The target is a SUF system NifU family Fe-S cluster assembly protein from the DPANN group.

Target sequence: MNIYTEIILDLYKNPKNKGVLENPTHESGRNNPLCGDEIKIQLIIEENKIKDVKFLGQGCAISQASASLLTDKIKNMNVEEVKSLNKENVLDLLHIPISPGRLKCALLSLDTLKEALK

Starting binder sequence: DRLREEVRRLYEELRRLVKELRESGKDDAEAERQAESVLDYAAARLEKGDDLEKSIRYLRKAIAYLQ

Backbone model:
């Protein structure tokens, strides 16, 4: 049994931070044109910190679990720290091997987050 | 509270088992990766204060897997 696969499926069914922010200070949305996955991220940034974050979207378990894990990670982080996150940081959150064909799914959340911070 | 204490106890037990696995020379990358994923999950749940019962279940599974 692969326990972290169970965790990913649980995050897909019961995501953290999925929803809508009433008055976001920053937001962006992106989609993966190959499979139609989509993620929208909304942030409240105050005093250079991520005060709150929500995401919406649909897609495969990898993209949705990645968004849930990433949004949990960035709460209360400084914006500069968030801007420095790279693909390896996000792939480490998933703890499973990501095939080249799923890499765009895994990183859609990070790409969306980076766009919201521009 | 009681759930937080149990999560912390199981977390530390799993950490010890992973360290022992690494030091024993029985290199099992899959076992280590599964245990580390559960440790990360549980640490995040402790910080947020949610899903503590799920954390206990996953921690117990990982401990049993390594024993």
């Amino acid at each position: 049994m692969n326990i972290y696969t169970e965790i990913i499926l649980d995050l897909y069914k019961n995501p953290k931070n999925k929803g809508v922010l009433e008055n976001p200070t920053h937001e962006s949305g992106r989609n993966n044109p190959l499979c139609g996955d989509e993620i929208k991220i909304q942030l409240i940034i105050e005093e250079n910190k991520i005060k709150d974050v929500k995401f919406l979207g649909q897609g495969c378990a990898i993209s949705q679990a990645s968004a849930s894990l990433l949004t949990d990670k960035i709460k209360n982080m400084n914006v500069e720290e968030v801007k420095s996150l790279n693909k390896e940081n996000v792939l480490d959150l998933l703890h499973i091997p990501i095939s080249p064909g799923r890499l765009k799914c895994a990183l859609l959340s990070l790409d969306t987050l980076k766009e919201a911070l521009k | 509270d009681r759930l937080r204490e149990e999560v912390r106890r199981l977390y530390e037990e799993l950490r010890r088992l992973v360290k022992e696995l690494r030091e024993s020379g029985k290199d099992d990358a899959e076992a280590e990766r599964q245990a580390e994923s559960v440790l990360d999950y549980a640490a995040a749940r402790l910080e947020k204060g949610d899903d503590l019962e799920k954390s206990i279940r996953y921690l117990r599974k990982a401990i049993a897997y390594l024993q």

Nothing here rests on measurement, as all structures and outcomes are computed predictions.

## Mutant 1: A44R

Against the target, A44R is a probable improvement in predicted binding. Ala44, on helix 2 of the binder, makes no lasting contact, whereas arginine reaches target Asp72 and rests against it. A long, positive side chain plausibly suits this acidic spot, although no salt bridge is seen. A44R becomes part of the parent sequence, the best design so far, on which the next mutant is built.

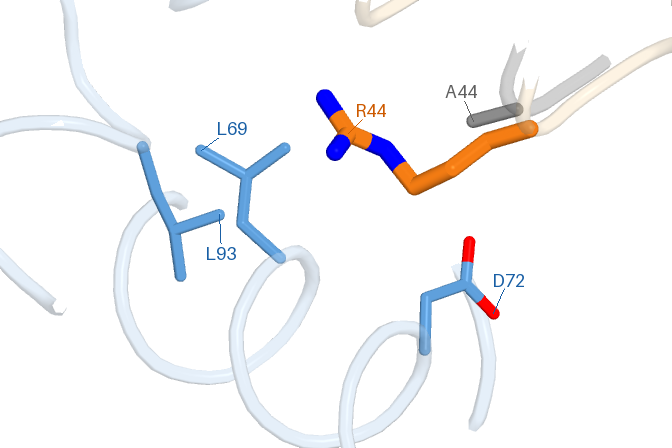
A44R, with the old side chain in gray, the new one in orange and target Leu69, Asp72 and Leu93 in blue. The close-ups each come from a single predicted structure, whose polar contacts are dashed; the text follows the consensus of the predictions, so the two can differ.

## Mutant 2: R44D

R44D on the binder sends predicted binding far below that of the parent sequence. Arg44 lies against target Asp72, but with aspartate here the binder cannot be placed reliably. Repulsion between the two carboxylates is a likely cause, and would fit the order of arginine above alanine above aspartate. Arg44 stays.

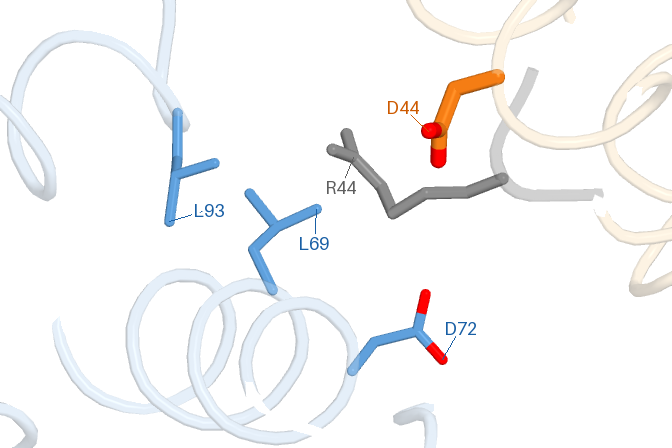
R44D beside target Leu69, Asp72 and Leu93.

## Mutant 3: Q34N

The Q34N mutant is predicted to be a far better binder of the target than the parent sequence. Gln34, on binder helix 2, hydrogen-bonds to the backbone of target Met1 and Ile3 and touches Asn2 and Tyr4. Asparagine, one methylene shorter, bonds to the backbone of target Ile3 and Tyr4 and also nestles against both. The shorter amide appears to fit the start of this target helix more closely. Q34N is carried forward with A44R.

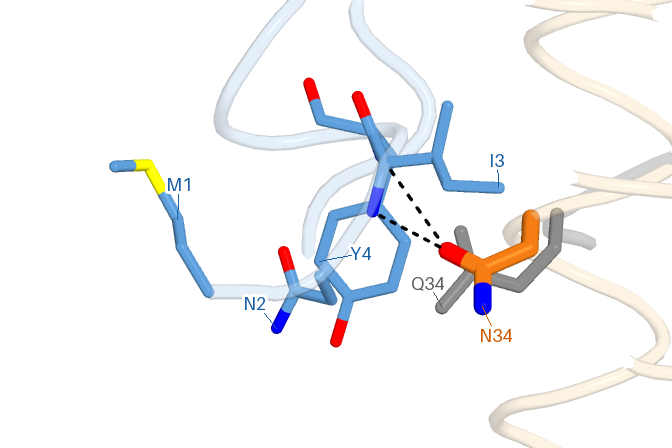
Q34N with target Met1, Asn2, Ile3 and Tyr4.

## Mutant 4: D40Y

For target binding, D40Y is predicted to be a large impairment. Asp40, on binder helix 2, touches target His95 and forms a hydrogen bond with it. Tyrosine contacts both His95 and target Leu93 but loses that bond, while binder Arg44 trades its packing against target Asp72 for a bond to that residue's backbone. The added nonpolar contact apparently cannot replace the polar pairing with histidine. Asp40 is retained.

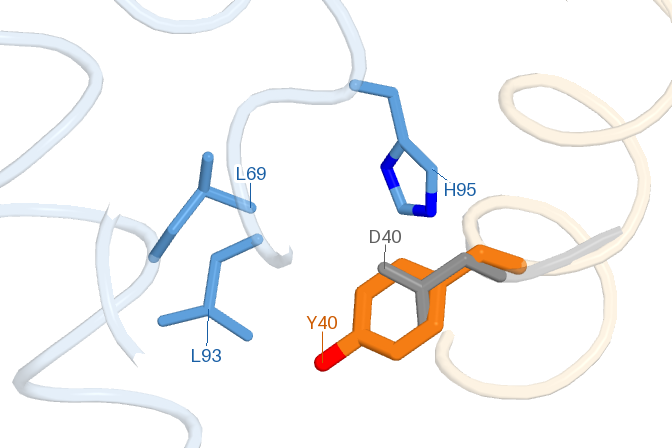
D40Y near target Leu69, Leu93 and His95.

## Mutant 5: S37R+R44A

With S37R+R44A on the binder, computed binding is sharply down from the parent sequence. In the parent, these helix 2 positions meet the target at Tyr4 and His95 (Ser37) and at Asp72 (Arg44); the mutant has no dependable bound arrangement. R44A undoes an earlier gain, and arginine may be too bulky at position 37, but their shares of the loss cannot be separated. Neither mutation is kept.

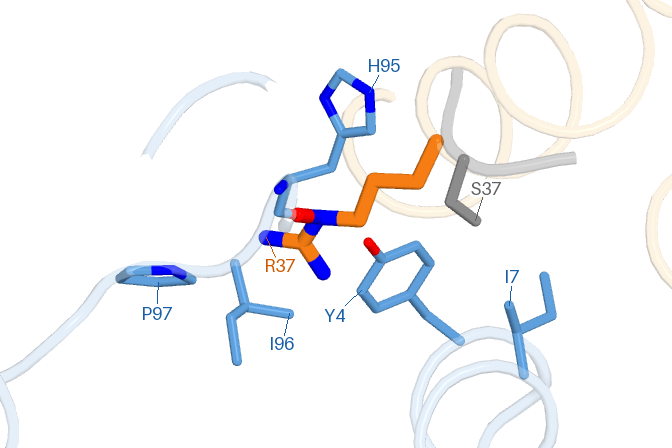
S37R among target Tyr4, Ile7, His95, Ile96 and Pro97.

## Mutant 6: N34D

Toward the target, the N34D mutant is modelled as a far worse binder than the parent sequence. Like Asn34, the aspartate touches target Ile3 and Tyr4 and hydrogen-bonds to their backbone, and it adds a contact with target Asn2. The contacts therefore do not explain the loss. One possibility is that a charged group costs more to withdraw from water than a neutral amide of the same size. The parent is unchanged.

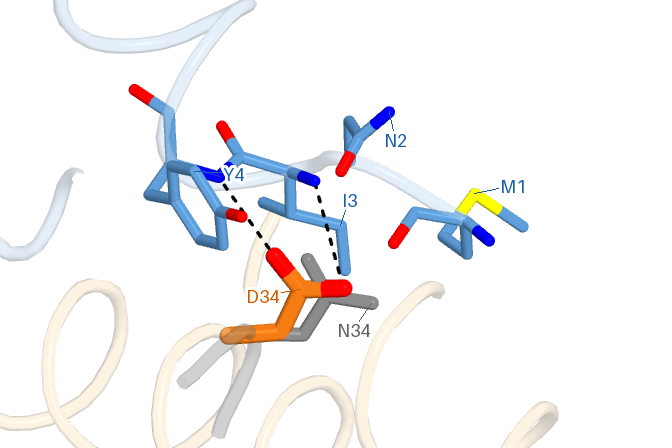
N34D with target Met1, Asn2, Ile3 and Tyr4.

## Mutant 7: N34V

N34V is a severe impairment to predicted binding. Valine's branched, nonpolar side chain cannot make the hydrogen bonds that Asn34 forms with the backbone of target Ile3 and Tyr4, and the binder's position becomes uncertain. Taken with N34D, this suggests that compact size alone is not enough. Valine is not adopted.

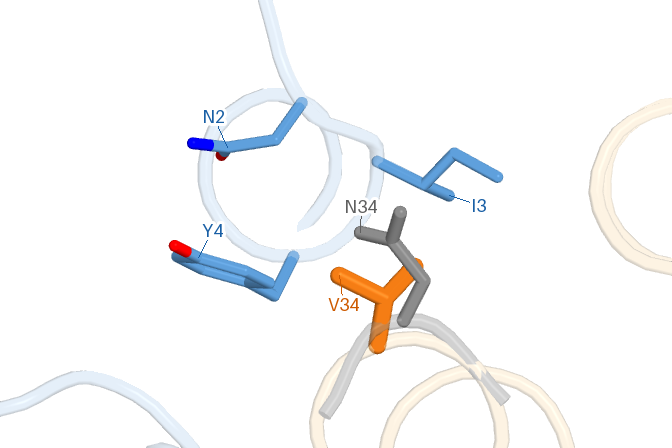
N34V laid onto the parent's pose, with target Asn2, Ile3 and Tyr4.

## Mutant 8: N34K

N34K on the binder leaves expected binding much weaker than in the parent sequence. A long, charged side chain replaces the amide bonded to target Ile3 and Tyr4, and no well-defined complex emerges. The first turn of a helix generally exposes backbone NH groups, from which a lysine side chain cannot accept hydrogen bonds. The variants at this position together point to a need for a short, neutral, polar group. Asn34 remains.

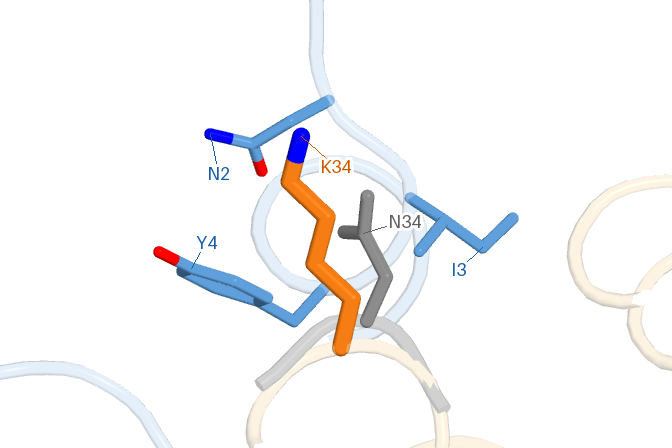
N34K beside target Asn2, Ile3 and Tyr4.

## Mutant 9: R45D

The R45D mutant is computed to bind the target far less well than the parent sequence. Arg45, on binder helix 2, forms a salt bridge with target Asp72 while lying against the like-charged target Lys16. Aspartate could in principle pair with that lysine, yet the mutant cannot be positioned with confidence. Losing the bridge and bringing an acid near Asp72 probably outweigh any relief of repulsion. Arg45 is kept.

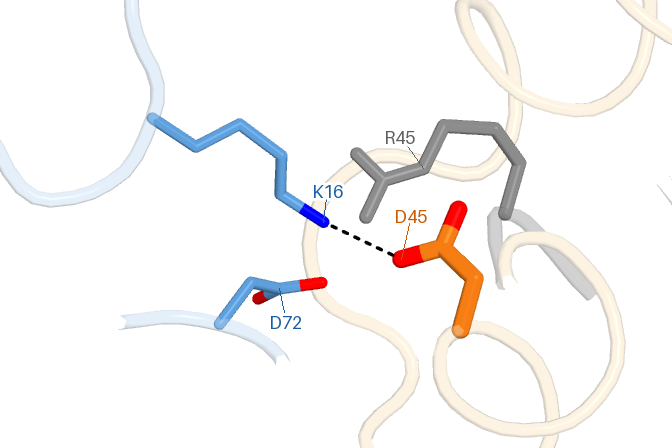
R45D with target Lys16 and Asp72.

## Mutant 10: D51Q

Against the target, D51Q is a major predicted setback. Asp51, in the loop between binder helices 2 and 3, forms a salt bridge with target Lys16. Glutamine is polar but uncharged, and gives no trustworthy binding geometry. The negative charge seems to matter even though binder Asp50 pairs with the same lysine in the parent. The mutation is dropped.

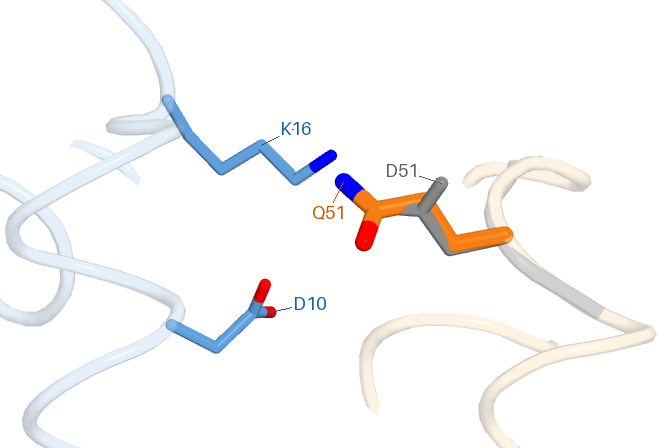
D51Q laid onto the parent's pose, with target Asp10 and Lys16.

## Mutant 11: K54V+Y58F

Placing K54V+Y58F on the binder greatly lowers modelled binding relative to the parent sequence. On binder helix 3, Lys54 makes a salt bridge with target Asp10, and Tyr58 covers target Ile3 and Ile7. The mutant's placement is too uncertain to assign contacts. Valine removes a charge and phenylalanine removes a hydroxyl while preserving the ring; either or both could be responsible. Both are discarded.

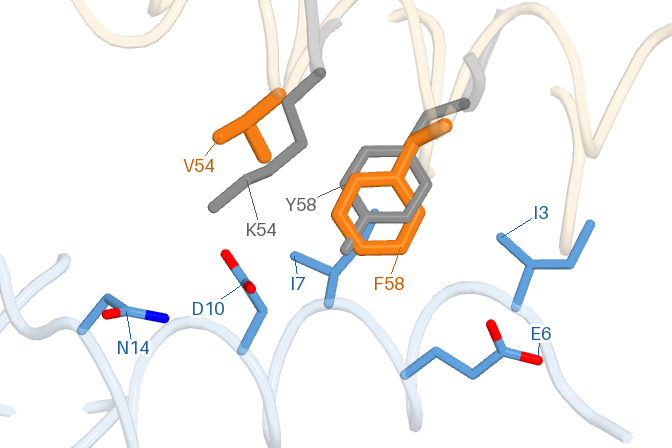
K54V+Y58F with target Ile3, Glu6, Ile7, Asp10 and Asn14.

## Mutant 12: Y58K

The Y58K mutant is expected to be a much poorer partner for the target than the parent sequence. The ring of binder Tyr58 offers a broad surface to target Ile3 and Ile7, whereas lysine yields no convincing complex. A flexible, charged side chain is presumably a poor cover for two hydrophobic residues. Tyr58 stays.

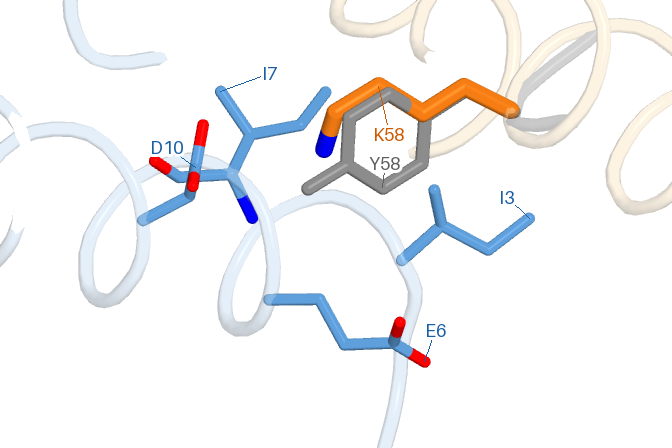
Y58K laid onto the parent's pose, with target Ile3, Glu6, Ile7 and Asp10.

## Mutant 13: E30P+K48E

For target binding, E30P+K48E amounts to a large predicted impairment. Near opposite ends of binder helix 2, Glu30 hydrogen-bonds to target Tyr4 and Lys48 to the backbone of target Asp72, each also resting against its partner. No reliable interface is obtained for the mutant. Proline lacks a hydrogen-bonding side chain and may alter the helix, while glutamate at position 48 may repel Asp72, but neither effect is isolated. The parent stands.

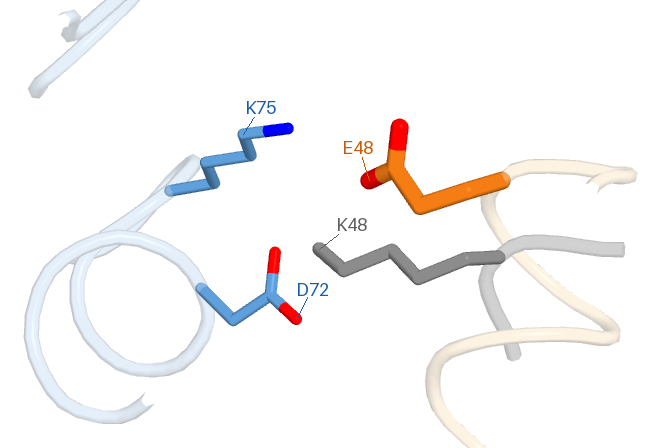
K48E beside target Asp72 and Lys75.

## Mutant 14: E36S+K48H

With E36S+K48H on the binder, predicted binding is up on the parent sequence. Position 36, on helix 2, only grazes target His95, whether as glutamate or serine. His48 preserves the lysine's packing and backbone hydrogen bond at target Asp72 and adds contact with target Lys75. A largely neutral ring may sit beside that lysine more comfortably than another positive charge, although the gain cannot be assigned to either mutation alone. Both enter the parent sequence.

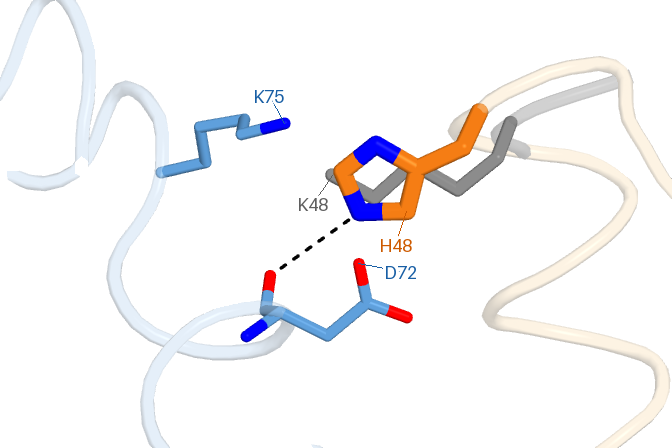
K48H beside target Asp72 and Lys75.

## Mutant 15: R33T+Y58L

The R33T+Y58L mutant is predicted to bind the target far more weakly than the parent sequence. Arg33, on binder helix 2, spans target Tyr4, His95 and Pro97, and threonine no longer reaches the proline. Leu58 merely brushes target Ile3, Glu6 and Ile7, where tyrosine sits against both isoleucines.

Elsewhere, binder Arg57 gains a salt bridge with target Glu6, but binder Glu30 and His48 lose their hydrogen bonds to target Tyr4 and Asp72, respectively. The smaller side chains may loosen the interface as a whole, with their individual roles unresolved. Neither is carried forward.

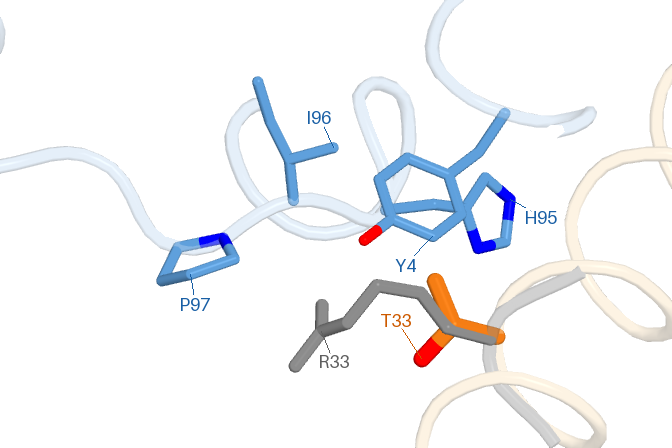
R33T with target Tyr4, His95, Ile96 and Pro97.

## Mutant 16: E30W+K54M

Against the target, E30W+K54M brings a steep loss in computed binding. The parent's Glu30 hydrogen-bonds to target Tyr4 and its Lys54 pairs with target Asp10, while the mutant has no clearly defined binding mode. Both mutations replace a charged partner with a largely nonpolar one. The shared loss of Lys54 here and in K54V+Y58F hints that its salt bridge matters, but each case includes a second mutation. Both parent residues are retained.

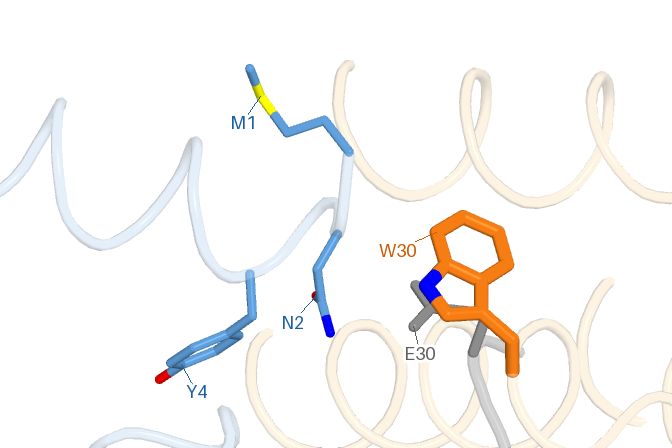
E30W near target Met1, Asn2 and Tyr4.

## Final design and target preferences

The best design is mutant 14, which carries Q34N+E36S+A44R+K48H relative to the start. It is predicted to bind far better than the starting design, and its interface is modelled with confidence.

Final binder sequence: DRLREEVRRLYEELRRLVKELRESGKDDAEAERNASSVLDYAARRLEHGDDLEKSIRYLRKAIAYLQ

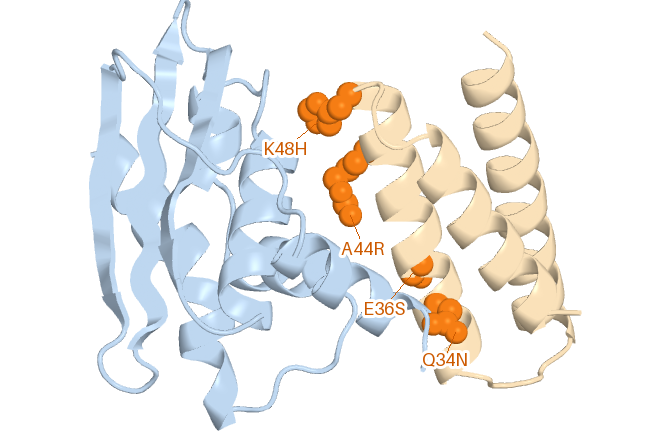
The final complex, with the target in pale blue, the binder in pale orange and the side chains that differ from the start as orange spheres.

The predictions favor a binder whose helix 2 carries most of the interface, supported by the following loop and helix 3. The best-supported preference is for asparagine at binder position 34, bonded to the backbone of target Ile3 and Tyr4; glutamine, aspartate, valine and lysine all fare much worse. The hydrophobic target residues Ile3 and Ile7 are covered by binder Val38, Tyr41 and Tyr58, with tyrosine strongly preferred to lysine at 58. Around target Tyr4, His95 and Pro97, the favored design has hydrogen-bonding acids at 30 and 40, a long arginine at 33 and a small serine at 37, though only position 40 is tested alone.

Elsewhere, the predictions favor complementary charges: binder Arg45 with target Asp72, binder Asp50 and Asp51 with target Lys16, and binder Lys54 and Lys61 with target Asp10 and Glu6, respectively. Arginine at binder position 44 helps when introduced, although it is not among the final design's contacts, and His48 is favored in combination with Ser36. The changes to avoid are acids facing target Asp72, loss of the charge at binder position 51, and the exchange of hydrogen-bonding or salt-bridging side chains for hydrophobic bulk.